# Shaping an antibody against Arabidopsis prefoldin subunit 5

The target is prefoldin subunit 5 (PFD5) of Arabidopsis thaliana, part of a chaperone complex that helps actin and tubulin fold. The site is mostly helical, with an adjoining loop and strand, and mixes hydrophobic, polar and charged side chains.

Target sequence: MASSSSRGEMEKMGIDQLKALKEQADLEVNLLQDSLNNIRTATVRLDAAAAALNDLSLRPQGKKMLVPLTASLYVPGTLDEADKVLVDIGTGYFIEKTMDDGKDYCQRKINLLKSNFDQLFEVAAKKKSVADEAGMVLQAKVKQLTAATTS

Starting antibody Fv: VH: EVQLVESGGGLVRPGRSLRLSCTVSGFTFGDYAMSWVRQAPGKGLEWISFIRSKAYGGTTEYAASVKGRFTISRDDSKNIAYLQMNSLKTEDTAVYYCARDEDYGIFWEGYFDLWGQGTTVTVSS VL: DIQMTQSPSSLSASVGDRVTITCRTSQGISSALAWYQQKPGKAPKLLIFDASSLESGVPSRFSGSGSGTVFTLTISSLQPEDFAAYYCQQFNSYPLTFGQGTRLEIK

Predicted structure:
Amino acid sequence: MASSSSRGEMEKMGIDQLKALKEQADLEVNLLQDSLNNIRTATVRLDAAAAALNDLSLRPQGKKMLVPLTASLYVPGTLDEADKVLVDIGTGYFIEKTMDDGKDYCQRKINLLKSNFDQLFEVAAKKKSVADEAGMVLQAKVKQLTAATTS
Amino acid sequence: EVQLVESGGGLVRPGRSLRLSCTVSGFTFGDYAMSWVRQAPGKGLEWISFIRSKAYGGTTEYAASVKGRFTISRDDSKNIAYLQMNSLKTEDTAVYYCARDEDYGIFWEGYFDLWGQGTTVTVSS
Amino acid sequence: DIQMTQSPSSLSASVGDRVTITCRTSQGISSALAWYQQKPGKAPKLLIFDASSLESGVPSRFSGSGSGTVFTLTISSLQPEDFAAYYCQQFNSYPLTFGQGTRLEIK
């Protein structure tokens, strides 16, 4: 209800109602901004993992190296079995995938995150607009009340 | 104990509305995406709706058969997922399951490692 | 939408038999496939995820294989408790879709 209020409906609200509306909208904006940042970070990490898996699949077996697949993913030693990797999914959990399955996993997750991103951005922008408008109406009502009492 | 319990099913006439609840216990509900899956009498499984965790926006997906009529939602403070079903049709008659999406940290996978017992919705004149 | 077709739609087999169920997809899904078992009047139970990975607590007689567009579920030595319906499900893209199911009956 409060998230769909117009400016006219906000101006009919009491100061306590406007404070509650603004506080709830601010909390939701903060959660949505954190989610946008998490999506951005996860997309970057998955892009890096996909690039590392592609580069790894072009290398010959038996070459000694510490293989950095991403900033968080290393395999020491030689490439004796080039078809399996451990994928860090960003929470301290690792899952084992074949190299082709790892590439496909990364691309599938990137596509899902992109599908979510534009939706989430629109939701965050609308909620931010509600919070800002509630703040302005609240500030104006407080100023009017204060001016009346000082006169 | 880890479980999902659906409720709110019943007999309803076409064109009416019904809200299903999925009560969650034994795990941190807010960390998981959730789906509703239905099964018409004597038929197979049909995925119908999905809601992401609030950490990832609480955004939703719907099957074409229910889009515009059904709304999935969640209340993480109460550990409940909901399915609001509007403009019900006789073809919506089914057992409705809520199901937990397997999650590896910040990602939902799309397959379901935990299911409720189901609640029956009958849409009939 | 990705269509999922299981074969056979039903089959009868004896205890101890090896049973194979096939799932075909209308487009490539890599390994993004799960298998479920459903007994009459019960909720589905996850058996296999990622085409071939066995869910915790599932007997080792169940196995999955395949990639791309053709997948199989195999029960290596059929037991009386395996009498159920079996469903494949793709999780490559939304909408998530299931096969029509295979009913396994024990002779």

Every structure and every change in binding described here is computed, and none is measured. Binder residues carry the label VH or VL, and numbering runs sequentially along each chain, without an antibody numbering scheme. Each mutant is made from, and compared with, the best design so far, called the baseline.

## CDR-H3 and its surroundings

The first mutant is VH G105D+F107Y. VH G105 has no stable contact, while VH F107 lies against target A42, L46, K109 and L113. The pair is favored by the calculation and becomes the baseline. VH Y107 trades target A42 for I89 and gains a backbone hydrogen bond with N116, while VH D105 grazes target G90 and T91. Neighboring VH I106 and W108 also gain packing. The whole loop may sit better, but neither substitution can be credited alone.

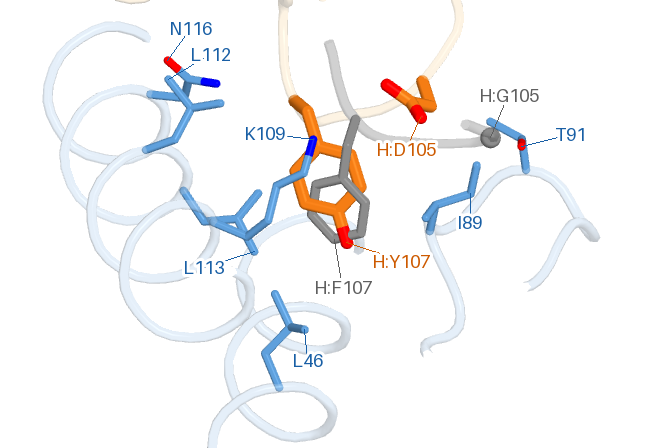
VH G105D+F107Y with target L46, I89, T91, K109, L113 and N116, showing old side chains in gray, new ones in orange and target residues in blue. These views use one predicted model apiece and draw its polar contacts as dashes; the text counts only contacts that most of the models share.

VL L96Y changes a CDR-L3 residue that makes no lasting contact. The result is a slightly better predicted binder, and it is kept. The tyrosine does not engage the target either, but VL D50 gains a salt bridge to target K109, while VH I106 loses target N38 and A42. The effect is presumably indirect.

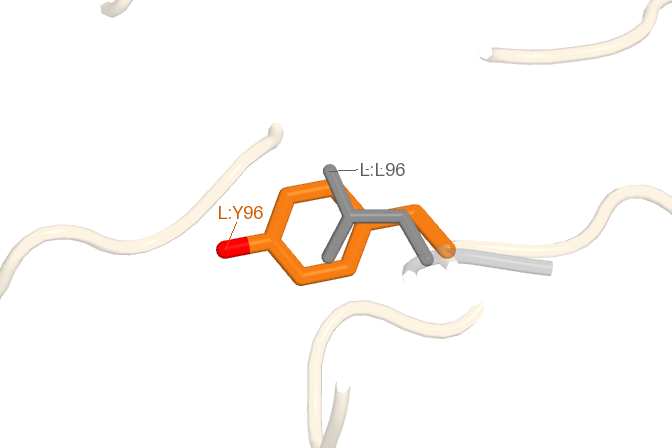
VL L96Y, with no target residue near enough to draw.

In VH Y104W+G110D, the tyrosine being replaced rests on target T91 and the glycine has no partner. Predicted binding is essentially unchanged, so the baseline stands. VH W104 lies against target G90 instead, and gains and losses of packing elsewhere may cancel.

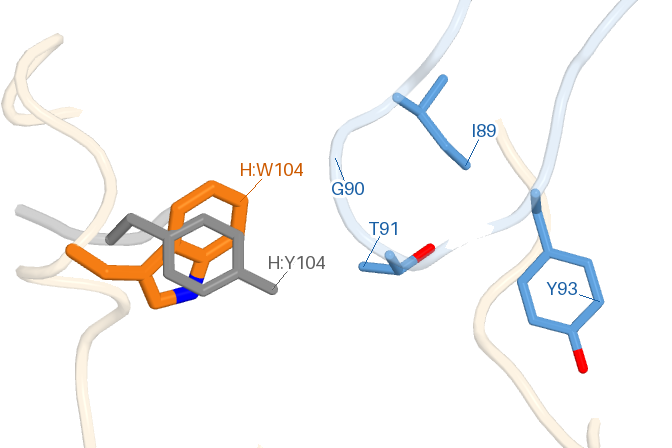
VH Y104W beside target I89, G90, T91 and Y93.

VH D31R+D105G with VL Y96L reverses a charge in CDR-H1 and undoes two earlier substitutions. None of the three residues touches the target consistently in this baseline. The mutant is probably a poorer predicted binder and is dropped. The replacements find no partners, while VH I106 loses target I39 and VH W108 loses target Q119 and L120. Residues outside the contact surface may be helping to position CDR-H3.

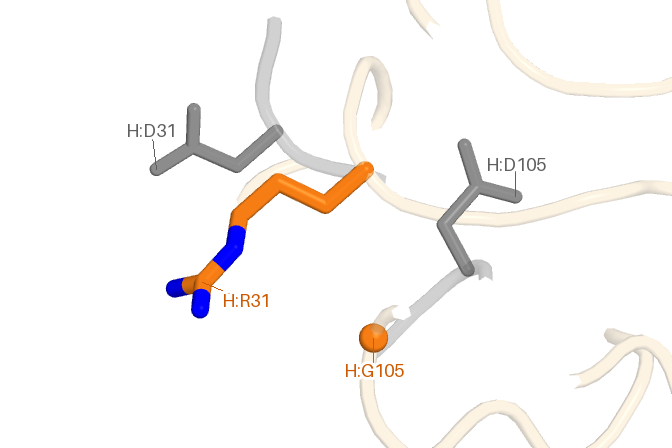
VH D31R+D105G, with the target too distant to appear.

VH D103T+D105G with VL Y96L repeats both reversions and replaces an aspartate that forms a salt bridge with target K109. The calculation disfavors it, and it is set aside. VH T103 has no partner, VH G105 brushes target T91 and Y93, and the antibody shifts on the target, rearranging the CDR-H2 contacts. The lost bridge may contribute, but its effect cannot be separated from the reversions.

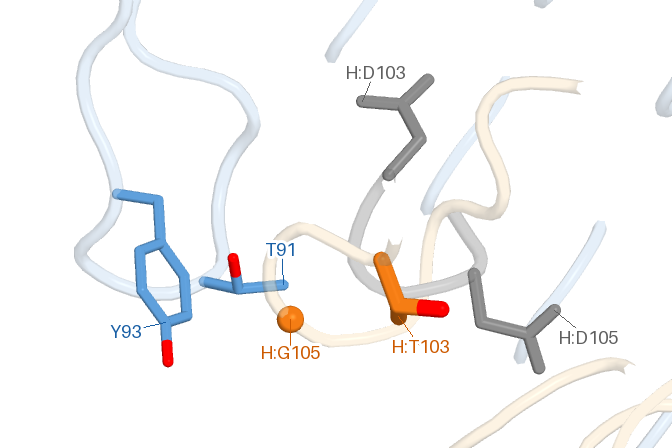
VH D103T+D105G near target T91 and Y93, with the old binder laid onto the new pose.

VH A55L+D105G with VL Y96L joins those reversions to a change in CDR-H2, where VH A55 touches target L31 and makes a backbone hydrogen bond with S35. This is probably a poorer predicted binder, and the baseline stays. VH L55 keeps the hydrogen bond but loses target L31, and CDR-H3 sheds packing on target I39, T91 and Q119. The reversions shared by these three mutants are a plausible common cause.

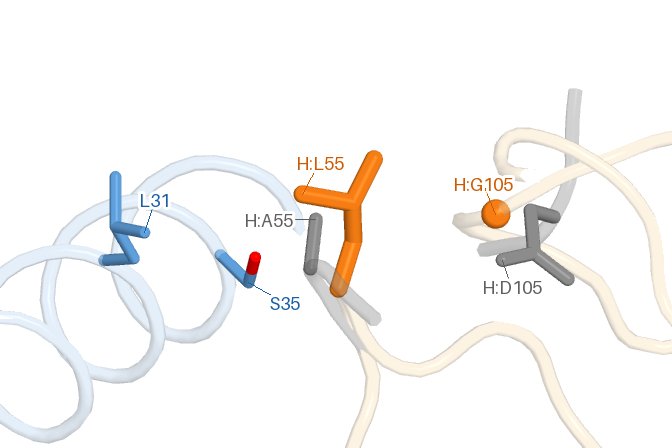
VH A55L+D105G with target L31 and S35.

## The strand and loop beside CDR-L2

VH E102R comes with VL D50E+S53I. Beforehand, VH E102 has no regular contact, VL D50 forms salt bridges with target R108 and K109, and VL S53 only skims target I95. The combination is slightly favored by the calculation and is carried forward. VL E50 keeps both bridges and adds packing on target Y105, VL I53 covers target I89 and I95, and VH R102 just reaches target T91 and Y93. Isoleucine plausibly suits this hydrophobic patch better than serine. Losses may limit the gain: VH Y104 leaves target T91, and VL S31 gives up a hydrogen bond to target R108.

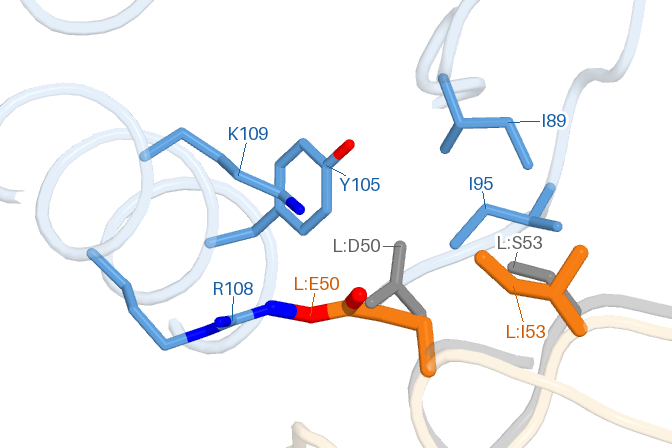
VL D50E+S53I with target I89, I95, Y105, R108 and K109.

VH A33W+R102E+G110D alters two residues without target partners and the arginine that brushes target T91 and Y93. A poorer predicted binder results, and it is discarded. None of the new side chains holds a contact, and VH Y56 loses its hydrogen bond to target N38. The bulky tryptophan or the added negative charge could disturb the loops, though the contacts do not settle this.

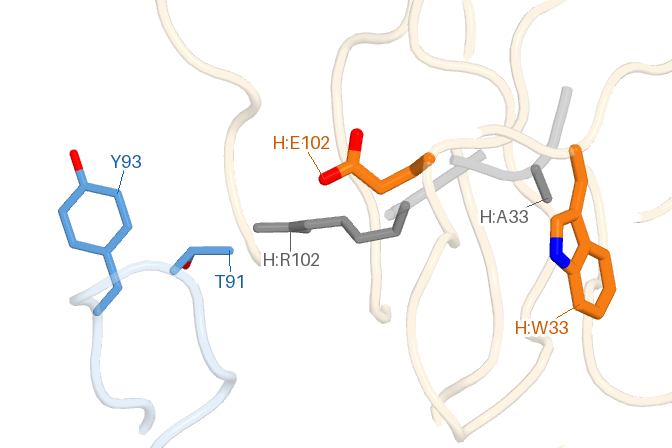
VH A33W+R102E with target T91 and Y93.

## The helices facing CDR-H2 and CDR-H3

VH A55S+I106M+Y107L changes three contact residues. VH A55 meets target L31 and S35, VH I106 lies on target I39 and L113, and VH Y107 spans target L46, K109, L112 and L113. The latter two binder residues also make backbone hydrogen bonds with target N116. The mutant is disfavored by the calculation and is not kept. Both of those bonds disappear, VH L107 retains only target L113, VH M106 rests on target N38 and I39, and VH S55 loses target L31. Leucine probably cannot cover the surface that an aromatic ring does, although all three substitutions may contribute.

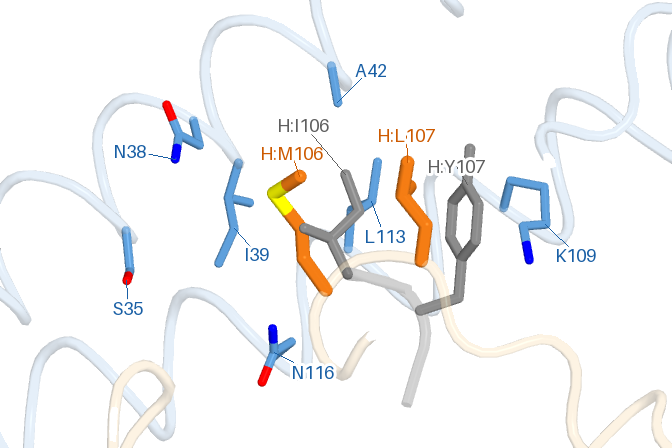
VH I106M+Y107L among target N38, I39, K109, L113 and N116.

VH A33T+D105P+G110D acts on three positions with no persistent contact. It is slightly disfavored by the calculation, leaving the baseline in place. The new residues stay unengaged, VH Y104 gains target G90, and VL I53 loses target I89. Proline may constrain CDR-H3 unhelpfully, but it is not tested alone.

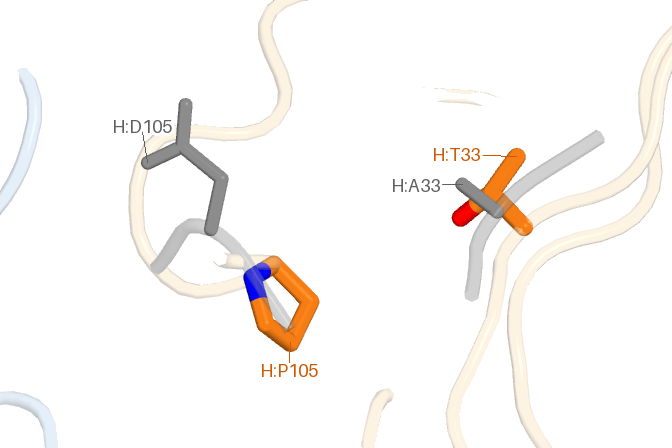
VH A33T+D105P, with no target residue in drawing range.

In VH T59L+I106Y+E109W, the old threonine grazes target V123 and the isoleucine contacts target I39, L113 and N116. The glutamate forms salt bridges with target R108 and K109 and leans on L112. The calculation shows no clear preference, so the baseline is retained. VH L59 and W109 make only glancing contacts, and VH Y106 keeps just the backbone bond with target N116. VH Y107 loses target K109 and L113 but gains A42. New contacts from VH R52 to target N116 and VH K54 to target E28 may help offset the lost bridges and packing.

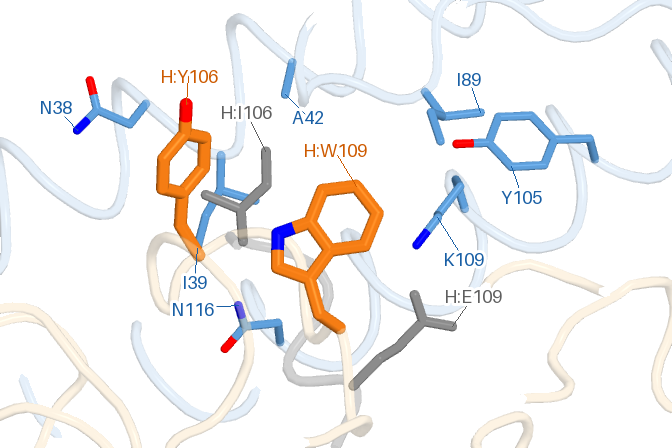
VH I106Y+E109W with target I39, I89, Y105, K109 and N116.

VH A33T+T59I+G110D revisits the threonine at the edge of target V123, along with two positions that lack contacts. This mutant is a slightly better predicted binder and becomes the baseline. VH I59 settles against target Q119 and V123, while VH T33 and D110 find no partner. Elsewhere, VH K54 gains target L31, VH Y56 loses target N38 and I39, and VL E50 loses target Y105. Isoleucine keeps threonine's branching and adds nonpolar surface, which may explain why it packs more fully here than leucine does, though the gain belongs to the trio.

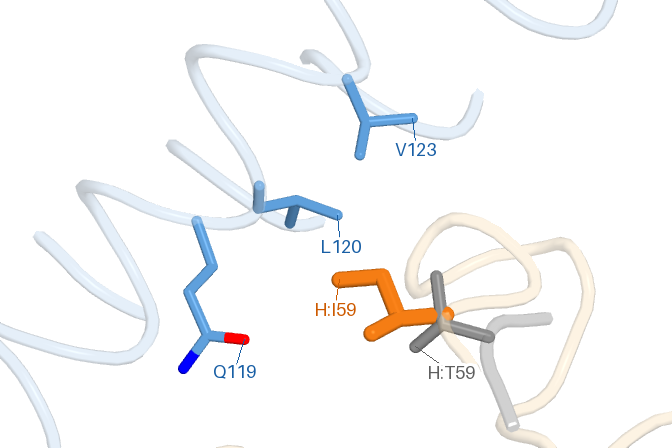
VH T59I against target Q119, L120 and V123.

VH G58Y replaces the adjacent glycine, which has no target partner. The calculation slightly favors it, and it is adopted. The tyrosine makes no stable contact itself, but VH K54 gains target E28 and VH I59 gains target L120. This suggests a small adjustment of CDR-H2.

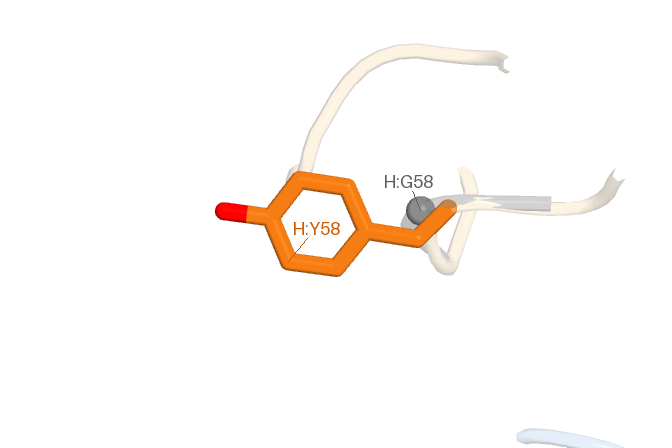
VH G58Y, with no target residue close enough to show.

## The rim of the interface and CDR-L3

VH Y58G+Y104E removes two tyrosines, neither of which holds a target contact. Predicted binding stays about level, and the baseline is unchanged. The replacements make no contacts either. Any benefit of VH Y58 seems small or is offset by VH E104, and the contacts cannot say which.

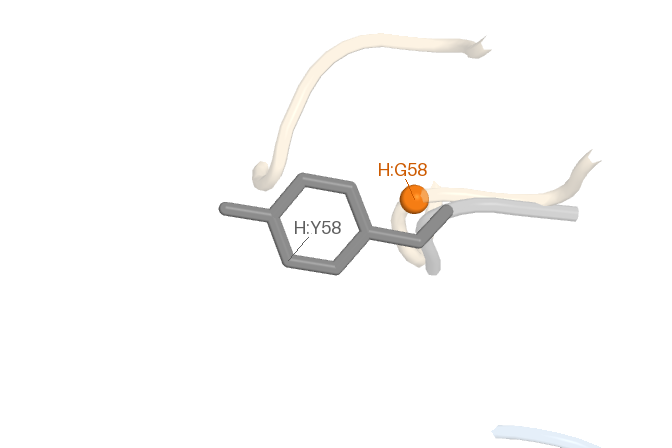
VH Y58G, with the target outside drawing range.

VH F50Y+D103G is combined with VL N92L. Neither VH residue engages the target, since VH D103 no longer has its earlier salt bridge, and VL N92 lightly touches target R108 and L112. The mutant is a better predicted binder and is kept. VL L92 lies against target R108, and VL S30 gains hydrogen bonds to target D104 and R108, while VH Y50 and G103 remain out of contact. Leucine may suit the nonpolar stem of the arginine, and glycine may let CDR-H3 relax, but their shares are unknown.

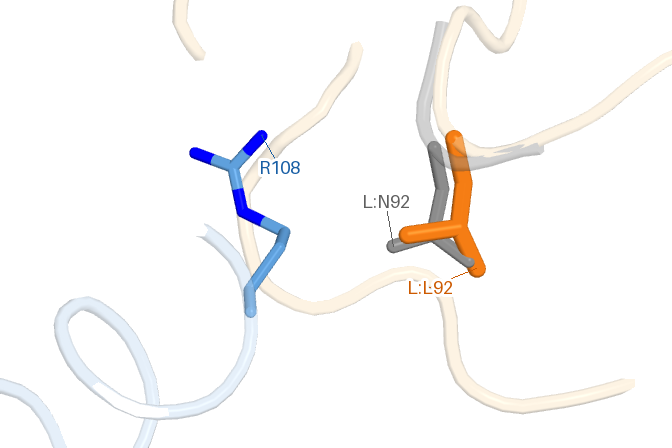
VL N92L beside target R108.

## The whole interface

The best design carries VH A33T+F50Y+G58Y+T59I+E102R+D103G+G105D+F107Y+G110D and VL D50E+S53I+N92L+L96Y. It is a far better predicted binder than the starting Fv, and its interface is modelled with confidence.

Final design: VH: EVQLVESGGGLVRPGRSLRLSCTVSGFTFGDYTMSWVRQAPGKGLEWISYIRSKAYGYITEYAASVKGRFTISRDDSKNIAYLQMNSLKTEDTAVYYCARDRGYDIYWEDYFDLWGQGTTVTVSS VL: DIQMTQSPSSLSASVGDRVTITCRTSQGISSALAWYQQKPGKAPKLLIFEASILESGVPSRFSGSGSGTVFTLTISSLQPEDFAAYYCQQFLSYPYTFGQGTRLEIK

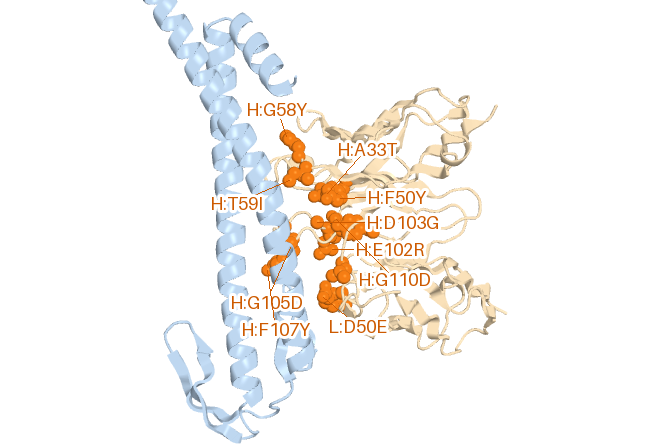
The final complex, with the target in pale blue, the binder in pale orange and side chains that differ from the start as orange spheres.

The predictions favor a hydrophobic CDR-H3 tip on the helices. VH I106 and an aromatic VH Y107 cover target I39, L46, K109 and L113 and make backbone hydrogen bonds with N116, while VH W108 rests on target N116 and Q119. In CDR-H2, VH K54, a small VH A55 and VH Y56 line target E28, L31 and S35, and a branched, nonpolar VH I59 meets target Q119, L120 and V123.

Around target R108 and K109, the favored design combines the acidic VH E109 and VL E50 with packing from VL L92 and hydrogen bonds from VL S30, although one mutant replaces VH E109 at no net predicted cost. A hydrophobic VL I53 matches target I89 and I95.

The calculations argue against changing VH I106 while removing the ring at VH 107, and probably against undoing VH D105 and VL Y96 together. Both warnings come from combined substitutions. The second suggests that a residue with no target contact may still help hold the binding loops in place.